Substitutions in a minibinder against ribosomal protein bL25

The target is the bacterial large ribosomal subunit protein bL25: MQLTLKTEKREITGKKVQKLRDEGKIPAVMYGQETEPVNLTVEYIPFEKIYEKAGESTLVHLKINSDEEIPVLISQIARNHVSDKIDHIDFYKIKYGQKLTARVELKFIGEPKAVKELGGILVTKMNEIEIECLPKDLISEIKVDLTKLQAFDDIIHSKDLNVPETIKIMASEDEVVASIAQPRLAEEKPTEEAEETAEGEEKKEEGKEEGKPEEKKEEGRPEEKK

The starting design is a helical minibinder of 85 residues: GIRRTRRQIRQTREDLRNTRDYIDFIKENIRESKEQIAKSGGGRRQMQEPRLKYSQYELRVLQKEYRDLQAELARLKRRLRRLLQ

In silico complex, binder last:
Amino acid sequence: MQLTLKTEKREITGKKVQKLRDEGKIPAVMYGQETEPVNLTVEYIPFEKIYEKAGESTLVHLKINSDEEIPVLISQIARNHVSDKIDHIDFYKIKYGQKLTARVELKFIGEPKAVKELGGILVTKMNEIEIECLPKDLISEIKVDLTKLQAFDDIIHSKDLNVPETIKIMASEDEVVASIAQPRLAEEKPTEEAEETAEGEEKKEEGKEEGKPEEKKEEGRPEEKK
Amino acid sequence: GIRRTRRQIRQTREDLRNTRDYIDFIKENIRESKEQIAKSGGGRRQMQEPRLKYSQYELRVLQKEYRDLQAELARLKRRLRRLLQ
């Protein structure tokens, strides 16, 4: 099934990009090897529908300004921390002869015997995994058979995942995908977790106001700021 | 007068907040791209290097805009103080 998304080139950058979001649009960029990045705008609702189907592991064809279609992969999206709305989209332009990486969803199937028969608790450490392959070898999901988890010590590692030999798992071989925990103290403290000490200092990282040196002329080069 | 200047101050503060949020997003993209490049892998490097280059450019543009907004806010605050004398 081919997924197609209408996009338009944009010249708007910086703070004017917020106007696009107010109009129900999302700023995006398409980049790739040996090509210049292209700033794009997409409609929010059509993109959201496409993303539900494609994730980050299915090719999408961008129709830019109603011109020819370009095959891309959704490389990353960014969401607003408060509204959870999509703020920005990265598209990677596909070159069929080149390997790429994609994040592929893990689909857990079956019920582990350690949960059903021993009362253990299934702990999934990840719900997607990064693979490397050629575009023709992309897959939309990797099925993980949980029935192999028969006892409390059983662990499914990334090396245990069943993928075609044309696909390389990018995680280390020992990385845990799923495991079984004993149920002894599962209620230890689910609600007293107060995590609100996240007030970093943010005004010294890229801005300078105290007349600190070494900043007055370095990145003021005109060609990329204007 | 006073009313207009206060409105402009409120708008500029909103613009600063929105620009800072986007700067934070771009900084995270840069951090992620550098981490992915460091993990190696041909396909990973090929995808992440153009992304990093673009993100670094965009960060410079946004940081300049942020500084310009800070200067505008300072100007508006001085104007408001003069109007209130």

The site on the target spans a loop running from Arg10 to Lys15, strand residues including Tyr31, Asn39, His88 and Asp90, and the region around Leu100 and Glu132. The starting design has no reliable placement on this surface. All structures are computed, and outcomes reflect predicted interface quality rather than measured affinity.

1. I23R in helix 1 and R51Y in helix 2 together leave predicted affinity about the same. One adds a positive charge and the other replaces one with an aromatic ring, but the binder still has no dependable pose. Neither is kept.

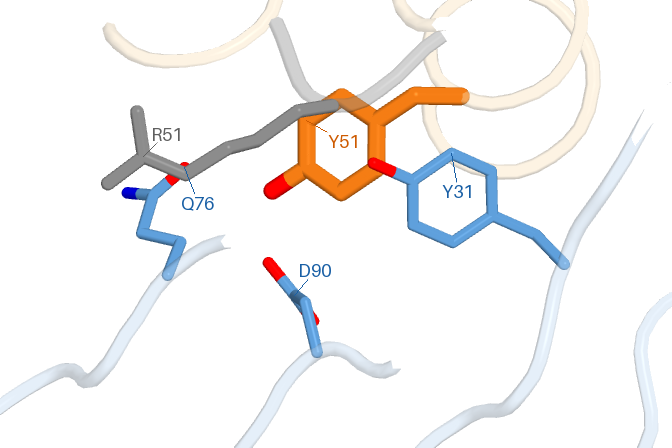
R51Y is shown with the old side chain in gray, the new one in orange, and target Tyr31, Gln76 and Asp90 in blue. These views use one predicted model apiece and draw its polar contacts as dashes; the text follows the consensus of the predictions, so the two can differ.

2. L69F, in helix 2, ranks level with the starting design. The larger, aromatic side chain does not settle the binder on the target, and Leu69 stays.

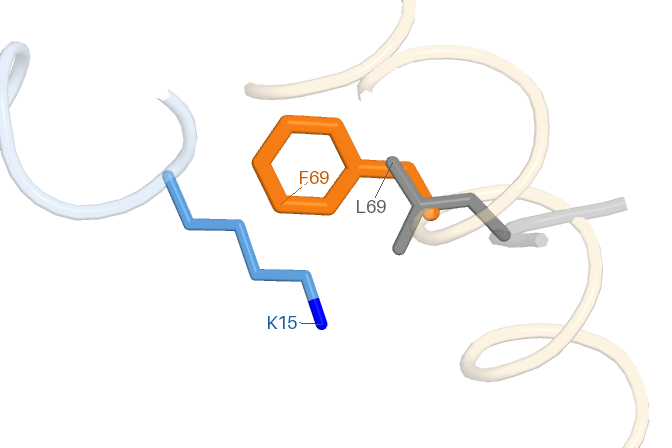
L69F is shown with target Lys15.

3. V61Q is expected neither to help nor to hurt. With a polar amide replacing this small hydrophobic group in helix 2, placement remains uncertain, and the substitution is dropped.

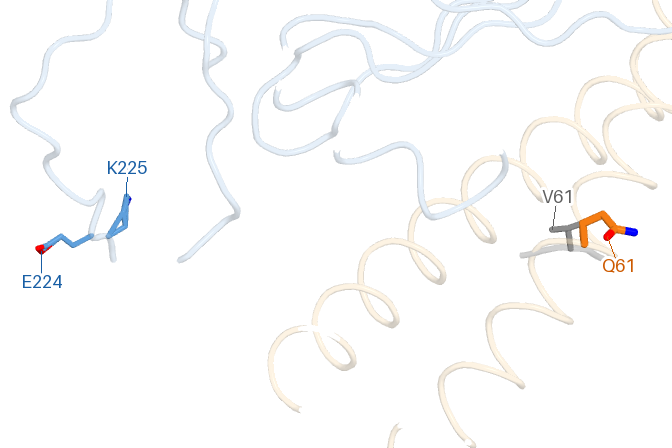
V61Q appears with target Glu224 and Lys225.

4. D15A with V61T makes no appreciable difference to the ranking. Helix 1 loses a carboxylate and helix 2 gains a hydroxyl, without producing contacts reliable enough to interpret. The starting design is retained.

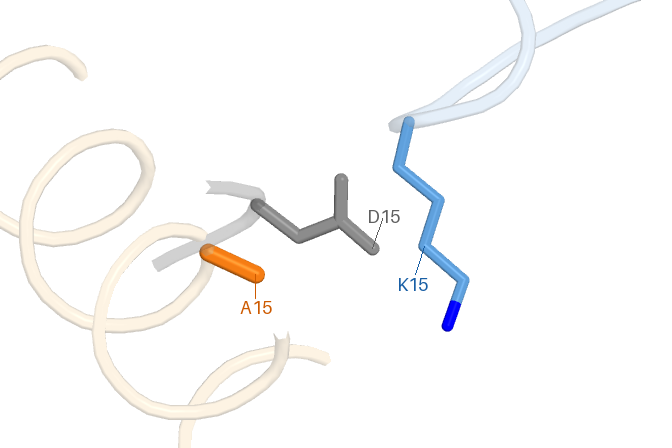
D15A is drawn with target Lys15.

5. With G43A and Q46G, both in helix 2, predicted affinity increases. The binder now adopts a defined pose: its Ala43 rests against target Lys99, Leu100 and Glu132, and its Gly46 backbone hydrogen-bonds to target Gln33. Alanine may supply a small packing surface and steady the helix, although this round does not separate the substitutions. Both are carried forward.

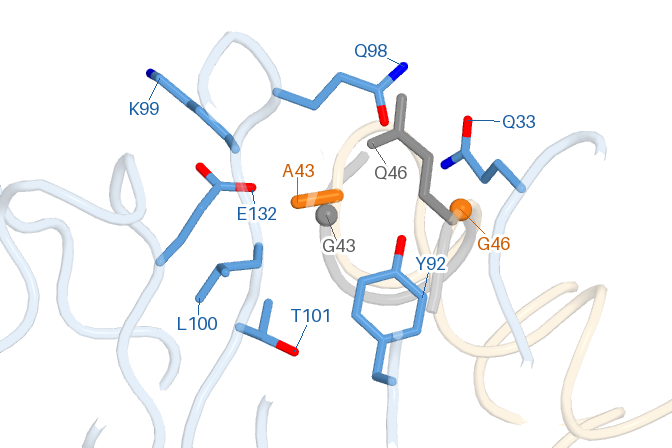
G43A and Q46G are shown with target residues including Gln33, Lys99, Leu100 and Glu132.

6. R51F with E65P ranks worse than the best design so far. Beforehand, binder Arg51 lies against target Tyr31 and hydrogen-bonds to Gln76, while binder Glu65 touches target Gly14; afterward, the pose is uncertain. Phenylalanine cannot make that hydrogen bond and proline may distort helix 2, so either could be responsible. Both are discarded.

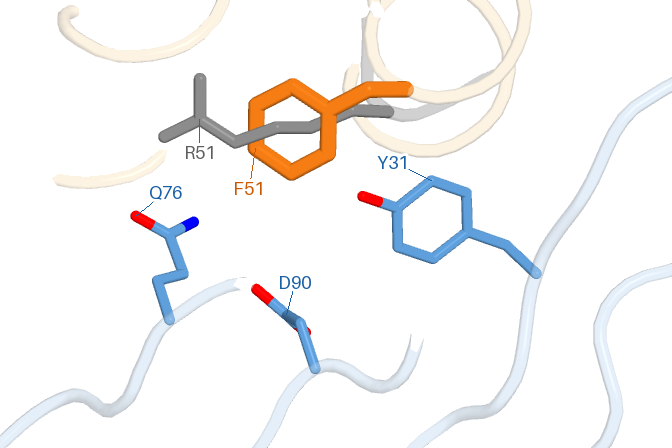
R51F appears with target Tyr31, Gln76 and Asp90.

7. L84E leaves predicted affinity essentially unchanged. Neither leucine nor glutamate makes a lasting target contact from the end of helix 2, which probably explains the indifference. Leu84 stays.

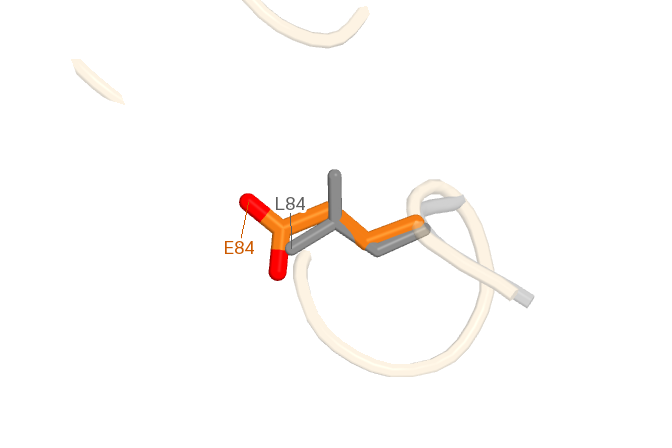
L84E is shown with the old binder laid onto the new pose and no target residue near enough to draw.

8. F25I, A43L and R44I together are expected to reduce affinity sharply. The binder loses its defined pose, in which Phe25 on helix 1 meets target Ala78, and binder Arg44 forms a salt bridge with target Glu130 and touches Met170. Loss of the ring, loss of the charge or crowding by leucine at position 43 could each contribute. None is kept.

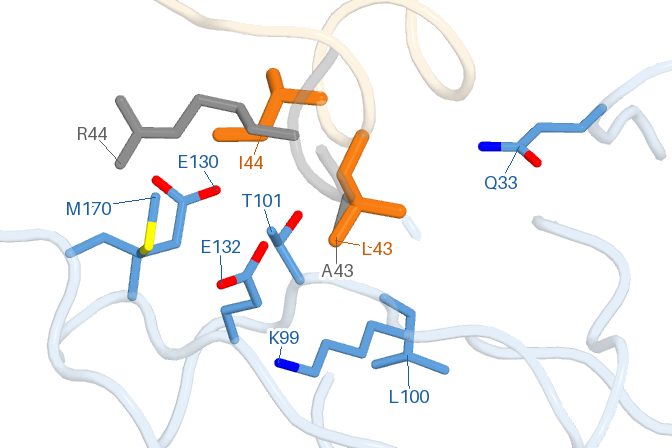
A43L and R44I are drawn with target residues including Lys99, Leu100, Glu130, Glu132 and Met170.

9. F25N with R44L is expected to hurt. Placement again becomes unreliable. Asparagine offers target Ala78 little hydrophobic surface, and leucine cannot pair with target Glu130. At least one of the original side chains probably matters, and both are retained.

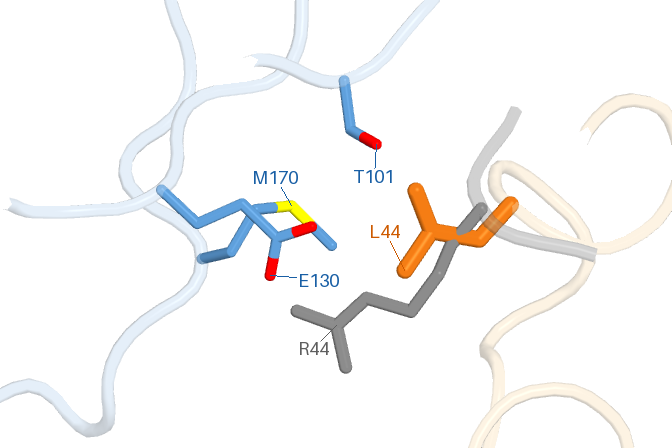
R44L is shown with target Thr101, Glu130 and Met170, with the variant laid onto the earlier design's pose.

10. P50T produces a large increase in predicted affinity. Binder Pro50 touches target Gly32, whereas threonine also reaches Tyr31. Helix 1 gains contacts as well: binder Thr19 meets target Gly14 and hydrogen-bonds to the Lys15 backbone, and binder Tyr22 hydrogen-bonds to target Arg10. Proline lacks the backbone NH that supports a regular helix, so replacing it in helix 2 plausibly lets both helices seat better. This becomes the best design so far.

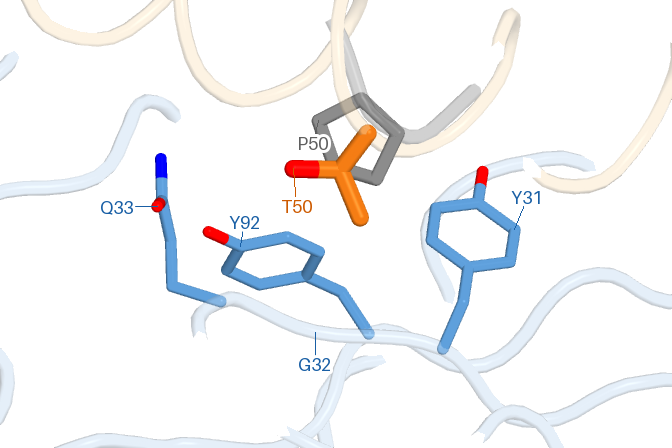
P50T appears with target Tyr31, Gly32, Gln33 and Tyr92.

11. The combination of T19V, M47Q and T50A ranks far worse. On the binder, Ala50 preserves threonine's contacts, and Gln47 keeps methionine's packing against target Tyr92, Leu100 and Thr101 while adding hydrogen bonds to Thr101. However, binder Val19, lacking a hydroxyl, disengages from target Gly14 and Lys15, and binder Tyr22 loses target Arg10, Gly14 and Val17. The losses on helix 1 seem to outweigh the gains on helix 2, though no single substitution can be blamed. All are dropped.

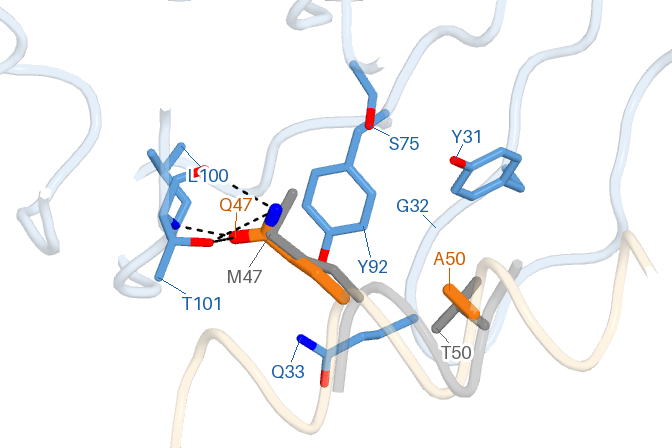
M47Q and T50A are shown with target residues including Tyr31, Gly32, Tyr92, Leu100 and Thr101.

12. With Y22L and Y54Q, predicted affinity decreases greatly. Binder Tyr22 hydrogen-bonds to target Arg10 and His88 and sits against Gly14, Val17 and His88; leucine only grazes target Thr13. In helix 2, Gln54 stays against target Val29 and Pro37 and adds Tyr31, but lacks tyrosine's hydrogen bond to Asn39. Binder Thr19 also loses its contacts. Either substitution may account for the decline, and both tyrosines stay.

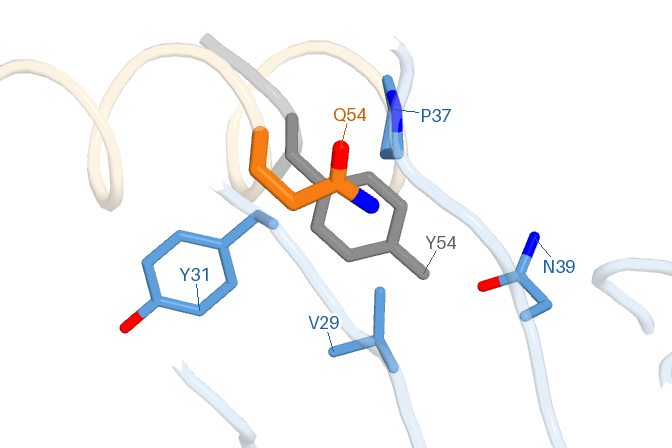
Y54Q is drawn with target Val29, Tyr31, Pro37 and Asn39.

13. E65G is expected to reduce affinity. In the best design so far, Glu65 lies along target Thr13 and Lys15, hydrogen-bonding to Thr13 and to the backbone of Gly14 and Lys15. Glycine maintains none of this. A carboxylate appears well suited to the loop's hydrogen-bond donors, and glycine may also loosen the helix. Glu65 is retained.

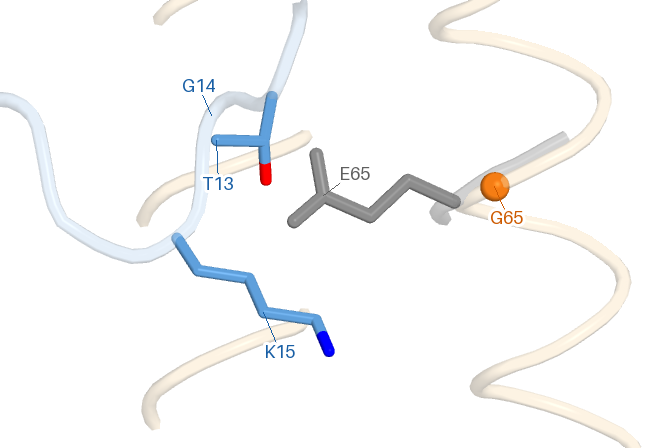
E65G appears with target Thr13, Gly14 and Lys15.

14. Y22A ranks much worse. Alanine keeps none of tyrosine's contacts, and the pose shifts: binder Thr19 leaves the target loop and binder Phe25 leaves target His88, while helix 2 picks up contacts with target Tyr31 and Tyr92. This lone substitution suggests that the tyrosine's ring and hydroxyl anchor helix 1, consistent with leucine's poor contact in round 12. It is not kept.

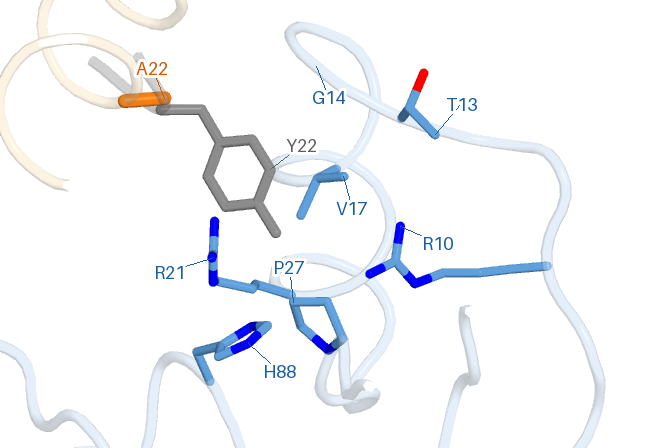
Y22A is shown with target residues including Arg10, Gly14, Val17 and His88.

15. N29R, G46Q and Y54H together are expected to enhance affinity. In helix 1, Asn29 has no stable partner, whereas the longer, positive arginine forms a salt bridge with target Asp90. Binder Gly46 by now only brushes target Gln33, and the restored glutamine hydrogen-bonds to it through its own backbone. Binder His54 keeps the packing against target Val29 and Pro37 and the hydrogen bond to Asn39, although it no longer packs against Asn39, and binder Thr50 loses target Tyr31. The salt bridge is a plausible contributor but is not tested alone. All three are carried forward.

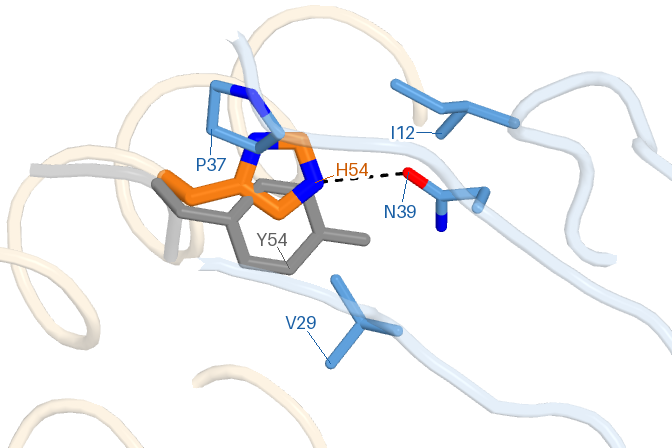
Y54H is drawn with target Ile12, Val29, Pro37 and Asn39.

16. E58K is expected to hurt substantially. Binder Glu58, in helix 2, rests on target Ile12 and hydrogen-bonds to Asn39; lysine finds no lasting partner. The binder shifts, gaining contacts around its residues 50 to 54 while its Asp15 and Thr19 leave the target loop. Exchanging a negative hydrogen-bond acceptor for a positive donor probably suits this basic part of the target poorly. Glu58 stays.

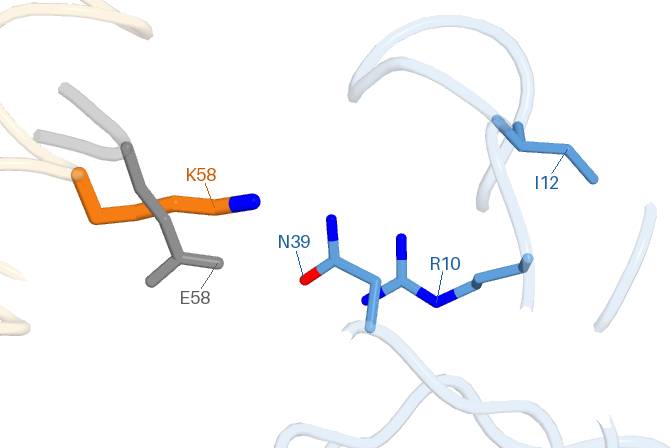
E58K appears with target Arg10, Ile12 and Asn39.

The best design overall comes from round 15: GIRRTRRQIRQTREDLRNTRDYIDFIKERIRESKEQIAKSGGARRQMQETRLKHSQYELRVLQKEYRDLQAELARLKRRLRRLLQ

It differs from the start by N29R, G43A, P50T and Y54H, ranks far better, and has a confidently predicted interface.

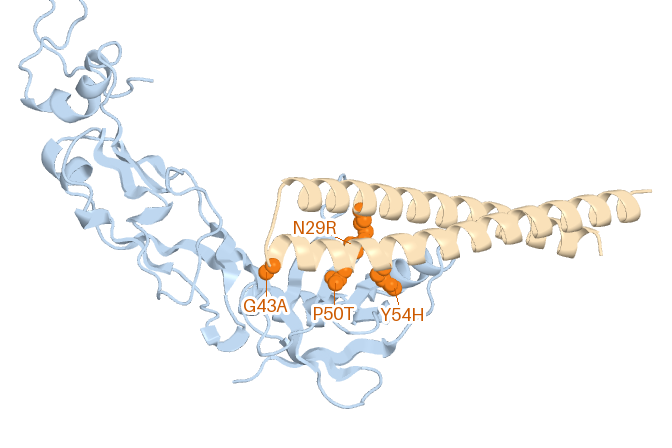
The final complex is shown with the target in pale blue, the binder in pale orange, and side chains that differ from the start as orange spheres.

The predictions favor a binder that holds the target's Arg10 to Lys15 loop with both helices. Single substitutions give the clearest evidence: the binder does best with tyrosine at 22 for packing and hydrogen bonding, glutamates at 58 and 65 as hydrogen-bond acceptors, and threonine rather than proline at 50.

Combined substitutions and modelled contacts suggest the remaining preferences. Helix 1 favors a hydroxyl at 19 for the loop backbone, an aromatic ring at 25 against target Ala78 and His88, and arginine at 29 opposite target Asp90. Helix 2 favors a small side chain at 43, methionine at 47 against target Tyr92 and Leu100, arginines at 44 and 51 opposite target Glu130 and Asp90, and a ring at 54 that can hydrogen-bond to target Asn39. The predictions argue against proline within the contacting stretch of helix 2, truncation at 22 or 65, charge reversal at 58, and contacts gained elsewhere at the expense of the loop.